User: What catches my eye on this target is a phenylalanine on a strand, with arginines close by in the sequence. A nanobody is modelled against that patch, and I'd like to follow its changes one trial at a time. The target is UPF0102 protein SAMN04488120_10392 from Gammaproteobacteria, possibly just one domain of it.
Target sequence: MIRGAQAEDAALALLQRRGLELVARNFRCRGGELDLVMLDDDVLVIVEVRARTHPGFAGAAESVDARKRARLVAATQMFLLAYPHHAQRAVRFDLVAYDGNRAEWIQAAFDG
Starting nanobody: EVQLVESGGGLVQAGGSLRLSCVASGIDISGDPMAWYRQPPGNERDWVATINDDTGDYADSVKGRFTVSRDNAKNTLYLQMNSLEPEDTATYYCWDVTNKIWGQGTLVTVSS

A model of the two together, with the target as the first chain:
């Protein structure tokens, strides 16, 4: 069973094997935090990593509610202020969800 | 009173080194993304470096010459500047990205 920090490490390894480049981890600001910030070619990818507490899954998109989505968007805006050399990139929000050791990578899990 | 106070600027010959400090008071900057900017005479502030979770990222013009770091116990951000060039002449500001607080600036003059 993968726990929070182990899930983040595993998600990073998975995404790197798929060709994404790490930009930042655990970016924290007032009102939010970003688990992983990656590059997929020229696209800045904000990756939320979730470890489910129970077997089974009701839907990946439903695991990121509107309040969490708003916090991710706000934290992304702060990230672009902190890293202005990424400010012109398109942004995509992905989810990596772990059910035990099985991963589900959902690209463009929601619109920002 | 919340303040960021820069120090360590001065006149230095090209090829020389300086270490700038930014001491925070009234807020705890540990864990915040922090940045250095500089304002050359007659120009706007330019981004120099950002530190997040002890990892630094740099403008192309200073990569390999400048190092950003911090000492959370002293609530202090640093910029080590090596191999200084006349083009590095500017007032240097630290910036707390999360709280959007600027320091007062410290002048660095690099003579040829």
């Amino acid at each position: 069973m993968i726990r929070g920090a182990q899930a983040e490490d595993a998600a990073l390894a998975l995404l790197q094997r798929r060709g994404l480049e790490l930009v930042a981890r655990n970016f924290r600001c007032r009102g939010g935090e970003l688990d992983l910030v990656m590059l997929d070619d020229d696209v800045l990818v904000i990756v939320e990593v979730r470890a489910r507490t129970h077997p089974g899954f009701a839907g990946a998109a439903e695991s990121v509610d509107a309040r969490k989505r708003a916090r991710l968007v706000a934290a992304t805006q702060m990230f672009l202020l902190a890293y202005p050399h990424h400010a012109q990139r398109a942004v995509r929000f992905d989810l990596v969800a772990y059910d035990g050791n099985r991963a589900e990578w959902i690209q463009a899990a929601f619109d920002g | 009173e919340v303040q960021l106070v820069e120090s360590g600027g001065g006149l230095v010959q090209a090829g020389g080194s300086l270490r700038l400090s930014c001491v925070a008071s009234g807020i705890d900057i540990s864990g915040d993304p922090m940045a250095w900017y500089r304002q050359p005479p007659g120009n706007e502030r330019d981004w120099v470096a950002t530190i997040n979770d002890d990892t630094g990222d740099y403008a192309d013009s200073v990569k390999g010459r400048f190092t950003v770091s911090r000492d959370n116990a002293k609530n202090t951000l640093y910029l080590q500047m090596n191999s200084l060039e006349p083009e590095d002449t500017a007032t240097y500001y630290c910036w707390d990205v999360t709280n959007k607080i600027w320091g007062q600036g410290t002048l660095v003059t690099v003579s040829s």

Advisor: That phenylalanine is the target's Phe27. Around it lie the rest of the strand, Ala24 to Cys29, the loop residues Arg30 and Tyr83, and helical residues including Met78, Leu81, Ala82 and His85. In the starting model, the binder's Pro33 and Asn52 rest against Phe27, Thr50 hydrogen-bonds to the backbone of Ala82, Asp57 reaches Tyr83 and His85, and CDR3 covers Arg30, Met78 and Leu81. Residues are numbered by simple count along each chain. Structures and outcomes alike are computed, not measured: every effect I report rests on how a structure prediction model scores the interface.

User: The first trial puts glutamate in place of Pro33 in CDR1, with leucine in place of Val97 and serine in place of Thr98 in CDR3. Is this trio favourable or unfavourable for binding?

Advisor: Unfavourable, by a large predicted margin, so the baseline stays as it is. Pro33 starts against Phe27, Val97 against Ala82, and Thr98 against Cys29 and Arg30. With the changes, the model finds no dependable placement for any of the three, so the contacts can't say which one does the harm.

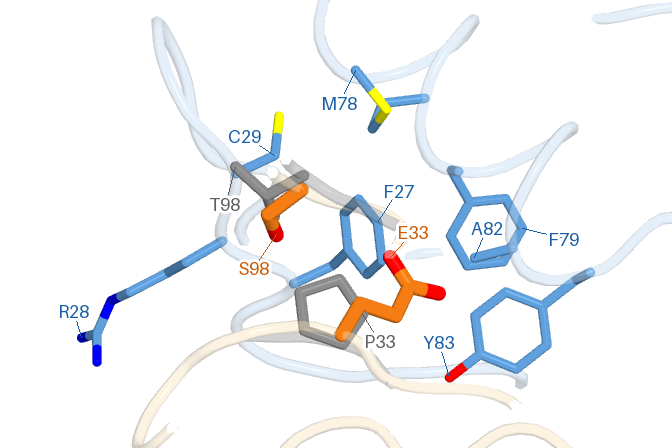
Glutamate in place of Pro33 and serine in place of Thr98, laid onto the earlier pose near Phe27, Cys29 and Ala82; old side chains are gray, new ones orange and target residues blue. The close-ups each come from a single predicted structure, whose polar contacts are dashed; the description keeps to bonds found in a majority of the models.

User: Next, glycine replaces Pro33 and tyrosine replaces Thr98. How would binding shift?

Advisor: It would probably weaken, and by a lot; the baseline holds. Again the new residues have no reliable placement. Glycine has no side chain to offer Phe27, which may be part of the problem, but the two changes aren't separated.

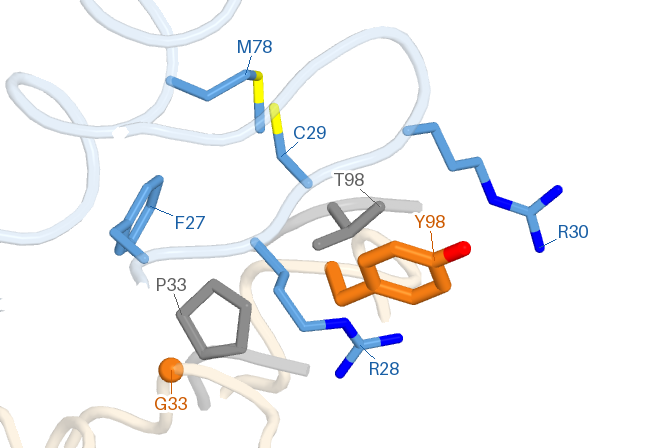
Glycine in place of Pro33 and tyrosine in place of Thr98, near Phe27, Cys29 and Arg30.

User: Now serine in place of Asn52 and glutamate in place of Asp57, both in CDR2, plus glutamate in place of Asn99 in CDR3. Compared with the baseline, has binding improved?

Advisor: No, predicted binding is on a par, and the baseline is kept. Ser52 stays against Phe27 but loses Asn52's hydrogen bond to the backbone of Arg25. Glu57 keeps its hydrogen bond to His85 and covers more of that residue. Glu99 swaps a hydrogen bond to Arg30 for a salt bridge, while Lys100 leaves Met78. Gains and losses may simply offset.

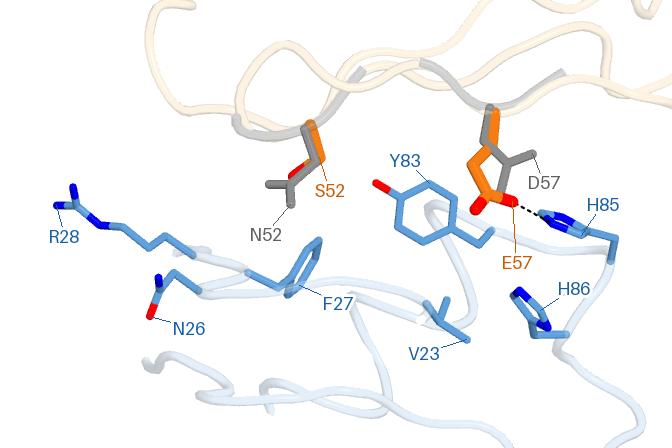
Serine in place of Asn52 and glutamate in place of Asp57, near Phe27, Tyr83 and His85.

User: Suppose Asn52 stays, the glutamates at 57 and 99 are tried again, and aspartate replaces Lys100 in CDR3. What is the expected effect?

Advisor: Expected to enhance binding, so this becomes the new baseline. Glu57 again holds His85 and Tyr83. Glu99 and Asp100 only graze Arg30, and Asp100 has less of Met78 than Lys100 had. Elsewhere, Asp32 gains a salt bridge with Arg28. Replacing a positive charge with a negative one near the target's arginines plausibly helps, though Asp100 isn't tested alone.

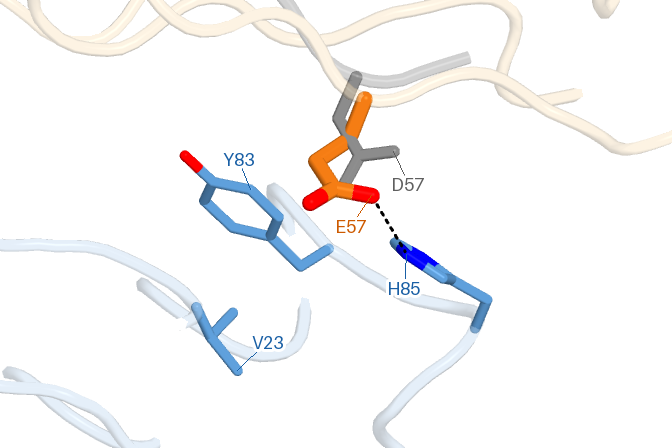
Glutamate in place of Asp57, near Tyr83 and His85.

User: Quick sanity check on two CDR2 changes together, serine in place of Asn52 and glutamate in place of Asp53: gain, loss or wash?

Advisor: Gain, and a large one by prediction; the pair joins the baseline. Asn52's hydrogen bond to the backbone of Arg25 gives way to one from Ser52 to Tyr83. Asp53 merely brushed Arg25, and Glu53 has no steady contact. Tyr58 gains a backbone hydrogen bond to His85, but Asp32 loses its salt bridge with Arg28. The contacts don't explain so large a gain.

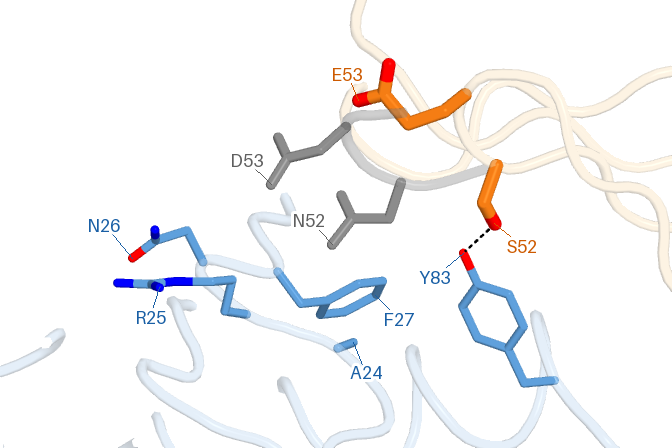
Serine in place of Asn52 and glutamate in place of Asp53, near Arg25, Phe27 and Tyr83.

User: What about reverting two of those positions, with asparagine in place of Ser52 and aspartate in place of Glu57? Favourable or unfavourable?

Advisor: Unfavourable, by a plain predicted margin; the baseline stays. Asn52 returns to the backbone of Arg25 and gives up Tyr83. Asp57 hydrogen-bonds to His85, which Glu57 only grazed, and Asp32 regains Arg28. Tyr58 loses its bond to His85. On paper much is gained, so the contacts leave the decline unexplained.

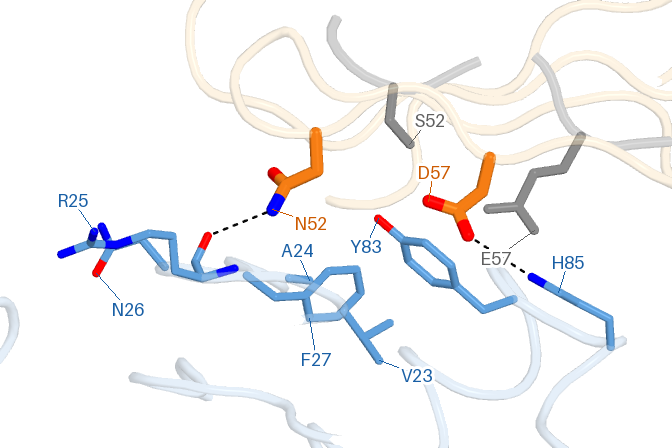
Asparagine in place of Ser52 and aspartate in place of Glu57, near Arg25, Phe27, Tyr83 and His85.

User: And if the binder took on asparagine in place of Ser52 with lysine in place of Asp100?

Advisor: Binding would likely weaken, by a large margin, and the baseline is unchanged. Asn52 rests on Phe27 but loses the hydrogen bond to Tyr83. Lys100 skims Met78 and Leu81, where Asp100 sat firmly on Met78. The whole pose shifts, and Tyr37 loses its hydrogen bond to the backbone of Leu81. Lysine's positive charge near the target's arginines may be unwelcome.

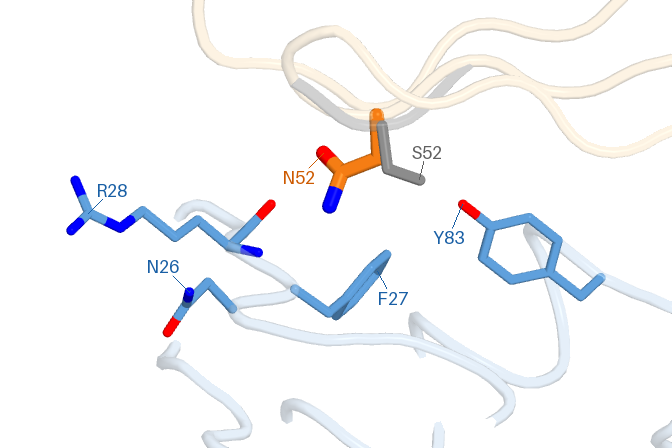
Asparagine in place of Ser52, with the old binder laid onto the new pose, near Phe27, Arg28 and Tyr83.

User: Compared with the baseline, does histidine in place of Asp32 in CDR1, with alanine in place of Thr98, improve binding?

Advisor: No, predicted binding declines sharply, and the baseline stands. His32 gains a hydrogen bond to Arg28, where Asp32 had no steady contact. Ala98 keeps the backbone pairing with Arg30 but loses Thr98's side-chain hydrogen bond to the backbone of Arg28. Alanine has no hydroxyl to make that bond, a likely part of the cost.

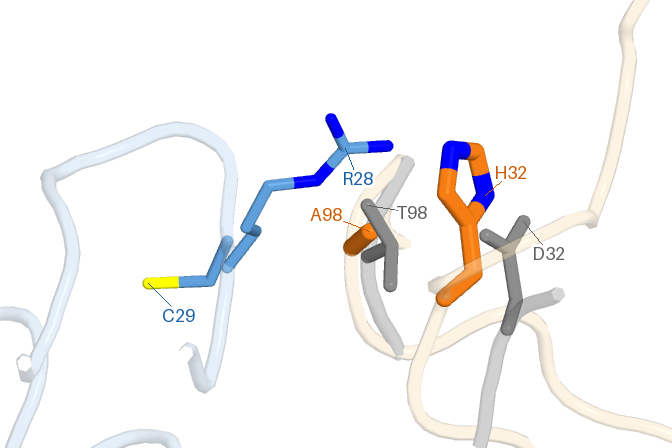
Histidine in place of Asp32 and alanine in place of Thr98, near Arg28 and Cys29.

User: Two neighbours in CDR3 now: isoleucine in place of Val97 and glutamate in place of Thr98. What is the expected effect?

Advisor: Expected to diminish binding greatly; the baseline is retained. Ile97 keeps Ala82 but trades Phe27 for Met78. Glu98 forms a salt bridge with Arg30, yet the pose shifts, and Ser52 loses Tyr83 while Tyr37 loses the backbone of Leu81. The new charge pair apparently doesn't repay those losses.

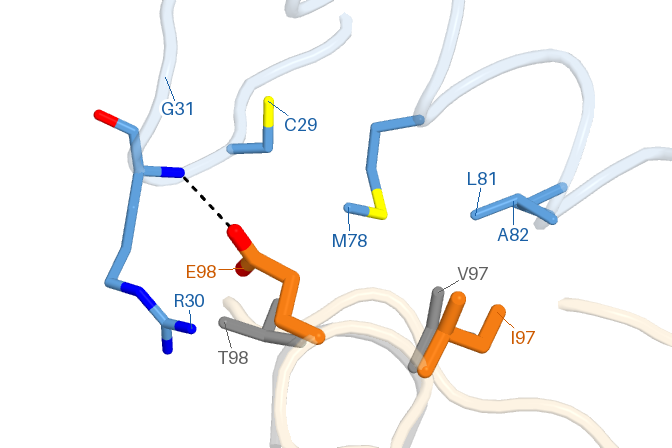
Isoleucine in place of Val97 and glutamate in place of Thr98, with the old binder laid onto the new pose, near Arg30, Met78 and Ala82.

User: Asparagine in place of Ser52 with proline in place of Val97: gain, loss or wash?

Advisor: Loss, and a large one by prediction, so the baseline remains. Asn52 only skims Ala24, Arg25 and Tyr83, without Ser52's hydrogen bond. Pro97 stays against Phe27 but leaves Ala82, which may cost some greasy contact. The trial can't divide the blame.

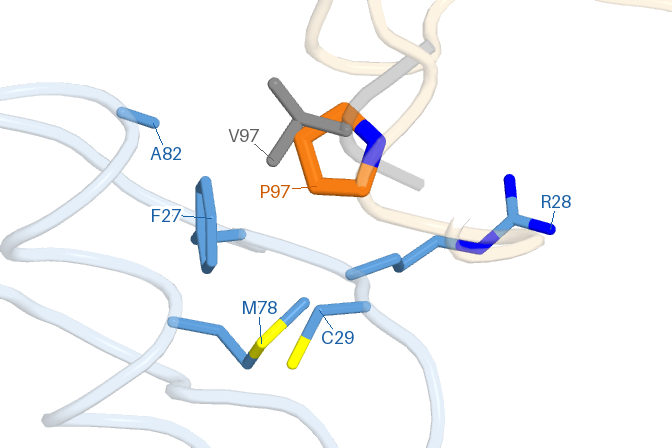
Proline in place of Val97, near Phe27, Met78 and Ala82.

User: Next come threonine in place of Asp28 in CDR1, leucine in place of Ser52 and aspartate in place of Glu57. Favourable or unfavourable?

Advisor: Unfavourable, to a plain degree in the prediction; the baseline is kept. Position 28 has no steady target contact either way. Leu52 lies against Phe27 but can't replace Ser52's hydrogen bond to Tyr83, a plausible cost. Asp57 sits more fully on Tyr83 and His85 than Glu57 did.

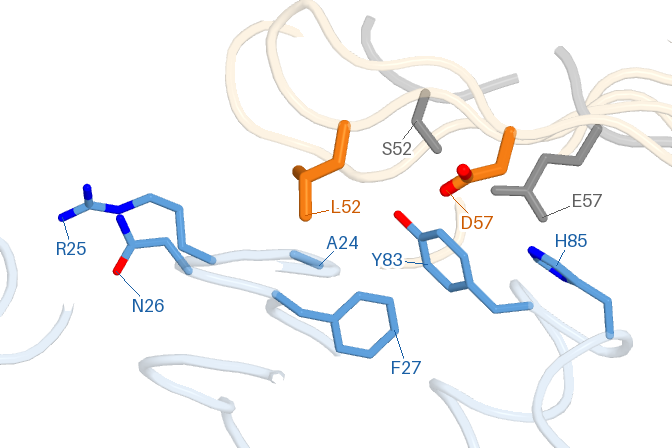
Leucine in place of Ser52 and aspartate in place of Glu57, near Phe27, Tyr83 and His85.

User: How would binding shift with asparagine in place of Ser52 and glutamate in place of Asp100?

Advisor: It would likely weaken, plainly though not drastically, and the baseline holds. Asn52 again swaps Tyr83 for the backbone of Arg25. Glu100 stays on Met78 and adds a salt bridge with Arg30, and Asp32 pairs with Arg28. Tyr58 loses its bond to His85. The contacts don't account for the decline.

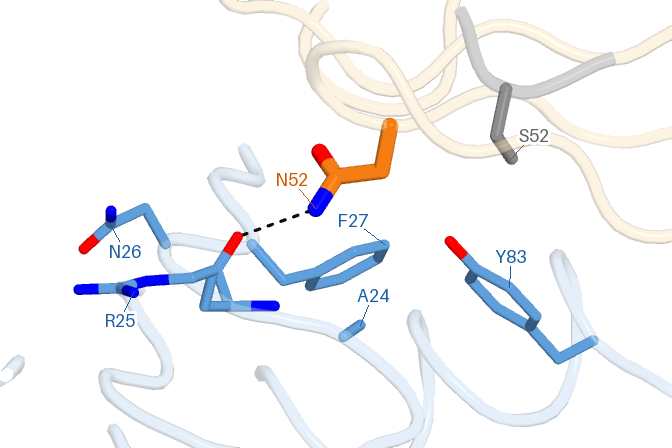
Asparagine in place of Ser52, near Arg25, Phe27 and Tyr83.

User: Has the version with aspartate in place of Pro33 and arginine in place of Ser52 improved on the baseline?

Advisor: Yes, predicted binding improves plainly, and this is the new baseline. Pro33 only grazed Phe27 and Tyr83; Asp33 rests on Phe27 and hydrogen-bonds to Tyr83. Arg52 gives up Ser52's bond to Tyr83 for hydrogen bonds to the backbone of Arg25 and Asn26. Asp32 also regains its salt bridge with Arg28. Both new polar side chains find partners, which may be why the pair works, but the credit is shared.

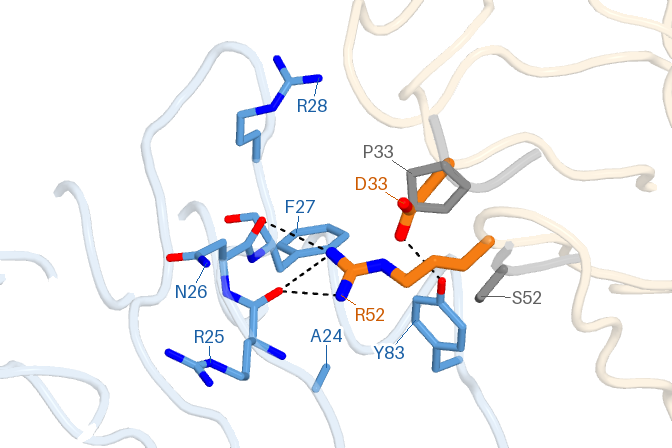
Aspartate in place of Pro33 and arginine in place of Ser52, near Arg25, Asn26, Phe27 and Tyr83.

User: What is the expected effect of proline in place of Arg52 with arginine in place of Asp100?

Advisor: Expected to diminish binding by a large margin; the baseline stays. Pro52 only skims Tyr83 and can't make Arg52's side-chain hydrogen bonds, a likely cost. Arg100 stays on Arg30 and Met78 and even bonds to the backbone of Arg30, so its contacts alone show no harm.

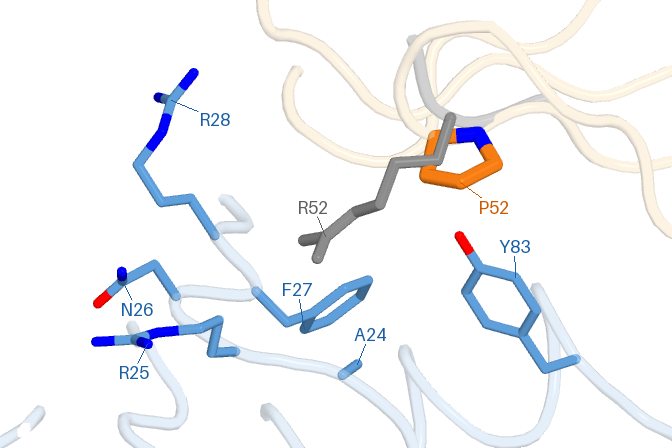
Proline in place of Arg52, near Arg25, Asn26, Phe27 and Tyr83.

User: Two CDR1 changes, isoleucine in place of Gly31 and glutamate in place of Asp33: gain, loss or wash?

Advisor: Loss, a plain one by prediction, and the baseline is unchanged. Glu33 keeps Phe27 and the hydrogen bond to Tyr83. Ile31 has no steady contact, whereas Gly31 made a backbone hydrogen bond to Arg28. The bulk of isoleucine may be what disrupts that bond.

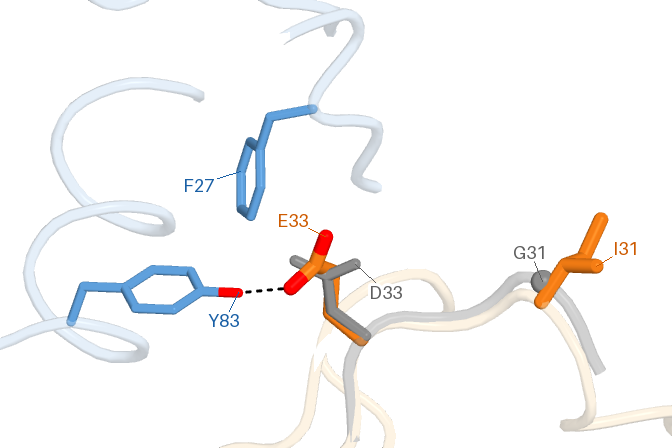
Isoleucine in place of Gly31 and glutamate in place of Asp33, near Phe27 and Tyr83.

User: Then histidine in place of Asp32, leucine in place of Thr50 in CDR2 and tyrosine in place of Thr98. Favourable or unfavourable?

Advisor: Unfavourable, by a large predicted margin; the baseline is retained. His32 loses the salt bridge with Arg28. Leu50 still covers Ala82 and Tyr83 but can't make Thr50's hydrogen bond to the backbone of Ala82, a probable cost. Tyr98 spreads over Arg28, Cys29 and Arg30, without any visible benefit overall.

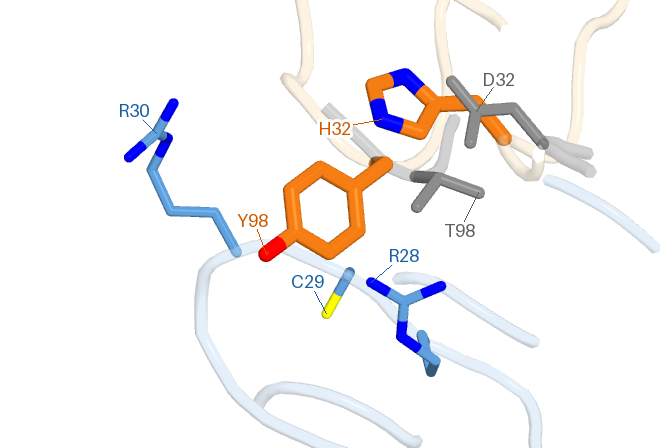
Histidine in place of Asp32 and tyrosine in place of Thr98, near Arg28, Cys29 and Arg30.

User: And glutamine in place of Arg52 with glutamate in place of Thr98?

Advisor: Binding would likely weaken, again by a lot, and the baseline stays. Gln52 merely brushes Ala24, Arg25 and Tyr83, losing Arg52's backbone hydrogen bonds. Glu98 gains a salt bridge with Arg28, but Asp32 loses its own; the two acids may compete for that one arginine.

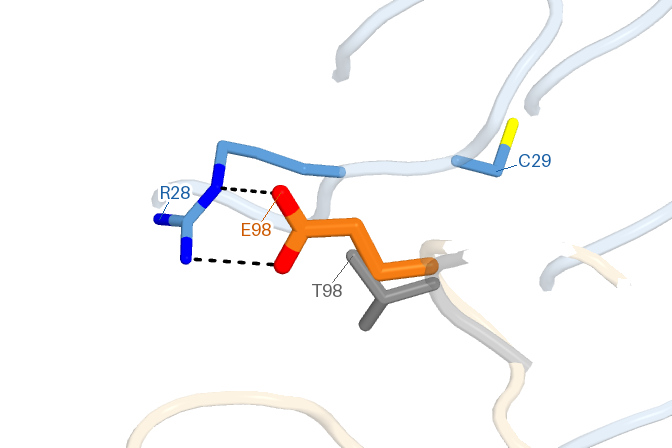
Glutamate in place of Thr98, near Arg28 and Cys29.

User: Which design comes out on top, then?

Advisor: The one carrying Asp33 and Arg52, along with Glu53, Glu57, Glu99 and Asp100 from earlier trials. It is predicted to bind far better than the starting design, and its modelled interface is confident.
Final nanobody: EVQLVESGGGLVQAGGSLRLSCVASGIDISGDDMAWYRQPPGNERDWVATIREDTGEYADSVKGRFTVSRDNAKNTLYLQMNSLEPEDTATYYCWDVTEDIWGQGTLVTVSS

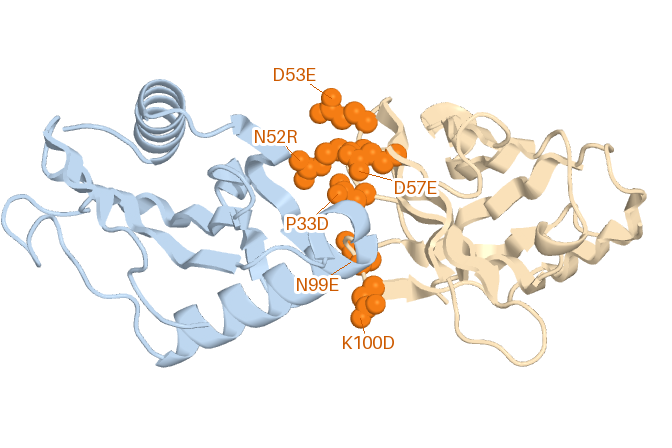
The whole final complex, with the target pale blue, the binder pale orange and the side chains that differ from the start as orange spheres.

User: So what does this target want from a binder?

Advisor: The predictions favor acids near the target's arginines, but only in the right places. In CDR1, Asp32 pairs with Arg28, and both trials of histidine there fare badly. Asp33 suits Phe27 and Tyr83, and Gly31 is best left small.

In CDR2, position 52 wants a side chain that hydrogen-bonds well: arginine does best, serine is workable, and asparagine, leucine, proline and glutamine all sit in weaker designs. Thr50 should keep its bond to Ala82. Glutamate looks preferable to aspartate at 57, though the contacts don't show why.

In CDR3, keep Val97 for Phe27 and Ala82, and Thr98 beside Arg28 and Arg30: every replacement tried at either is in a design predicted to be far worse. Aspartate is favored at 100, and lysine or arginine there is best avoided. Trp47 and Trp95 cover the helical side and are never varied, so their worth is inferred from contacts alone.

Nearly all these changes were tried in company, so treat each lesson as a lead rather than proof. Whether any of these designs really binds is unknown.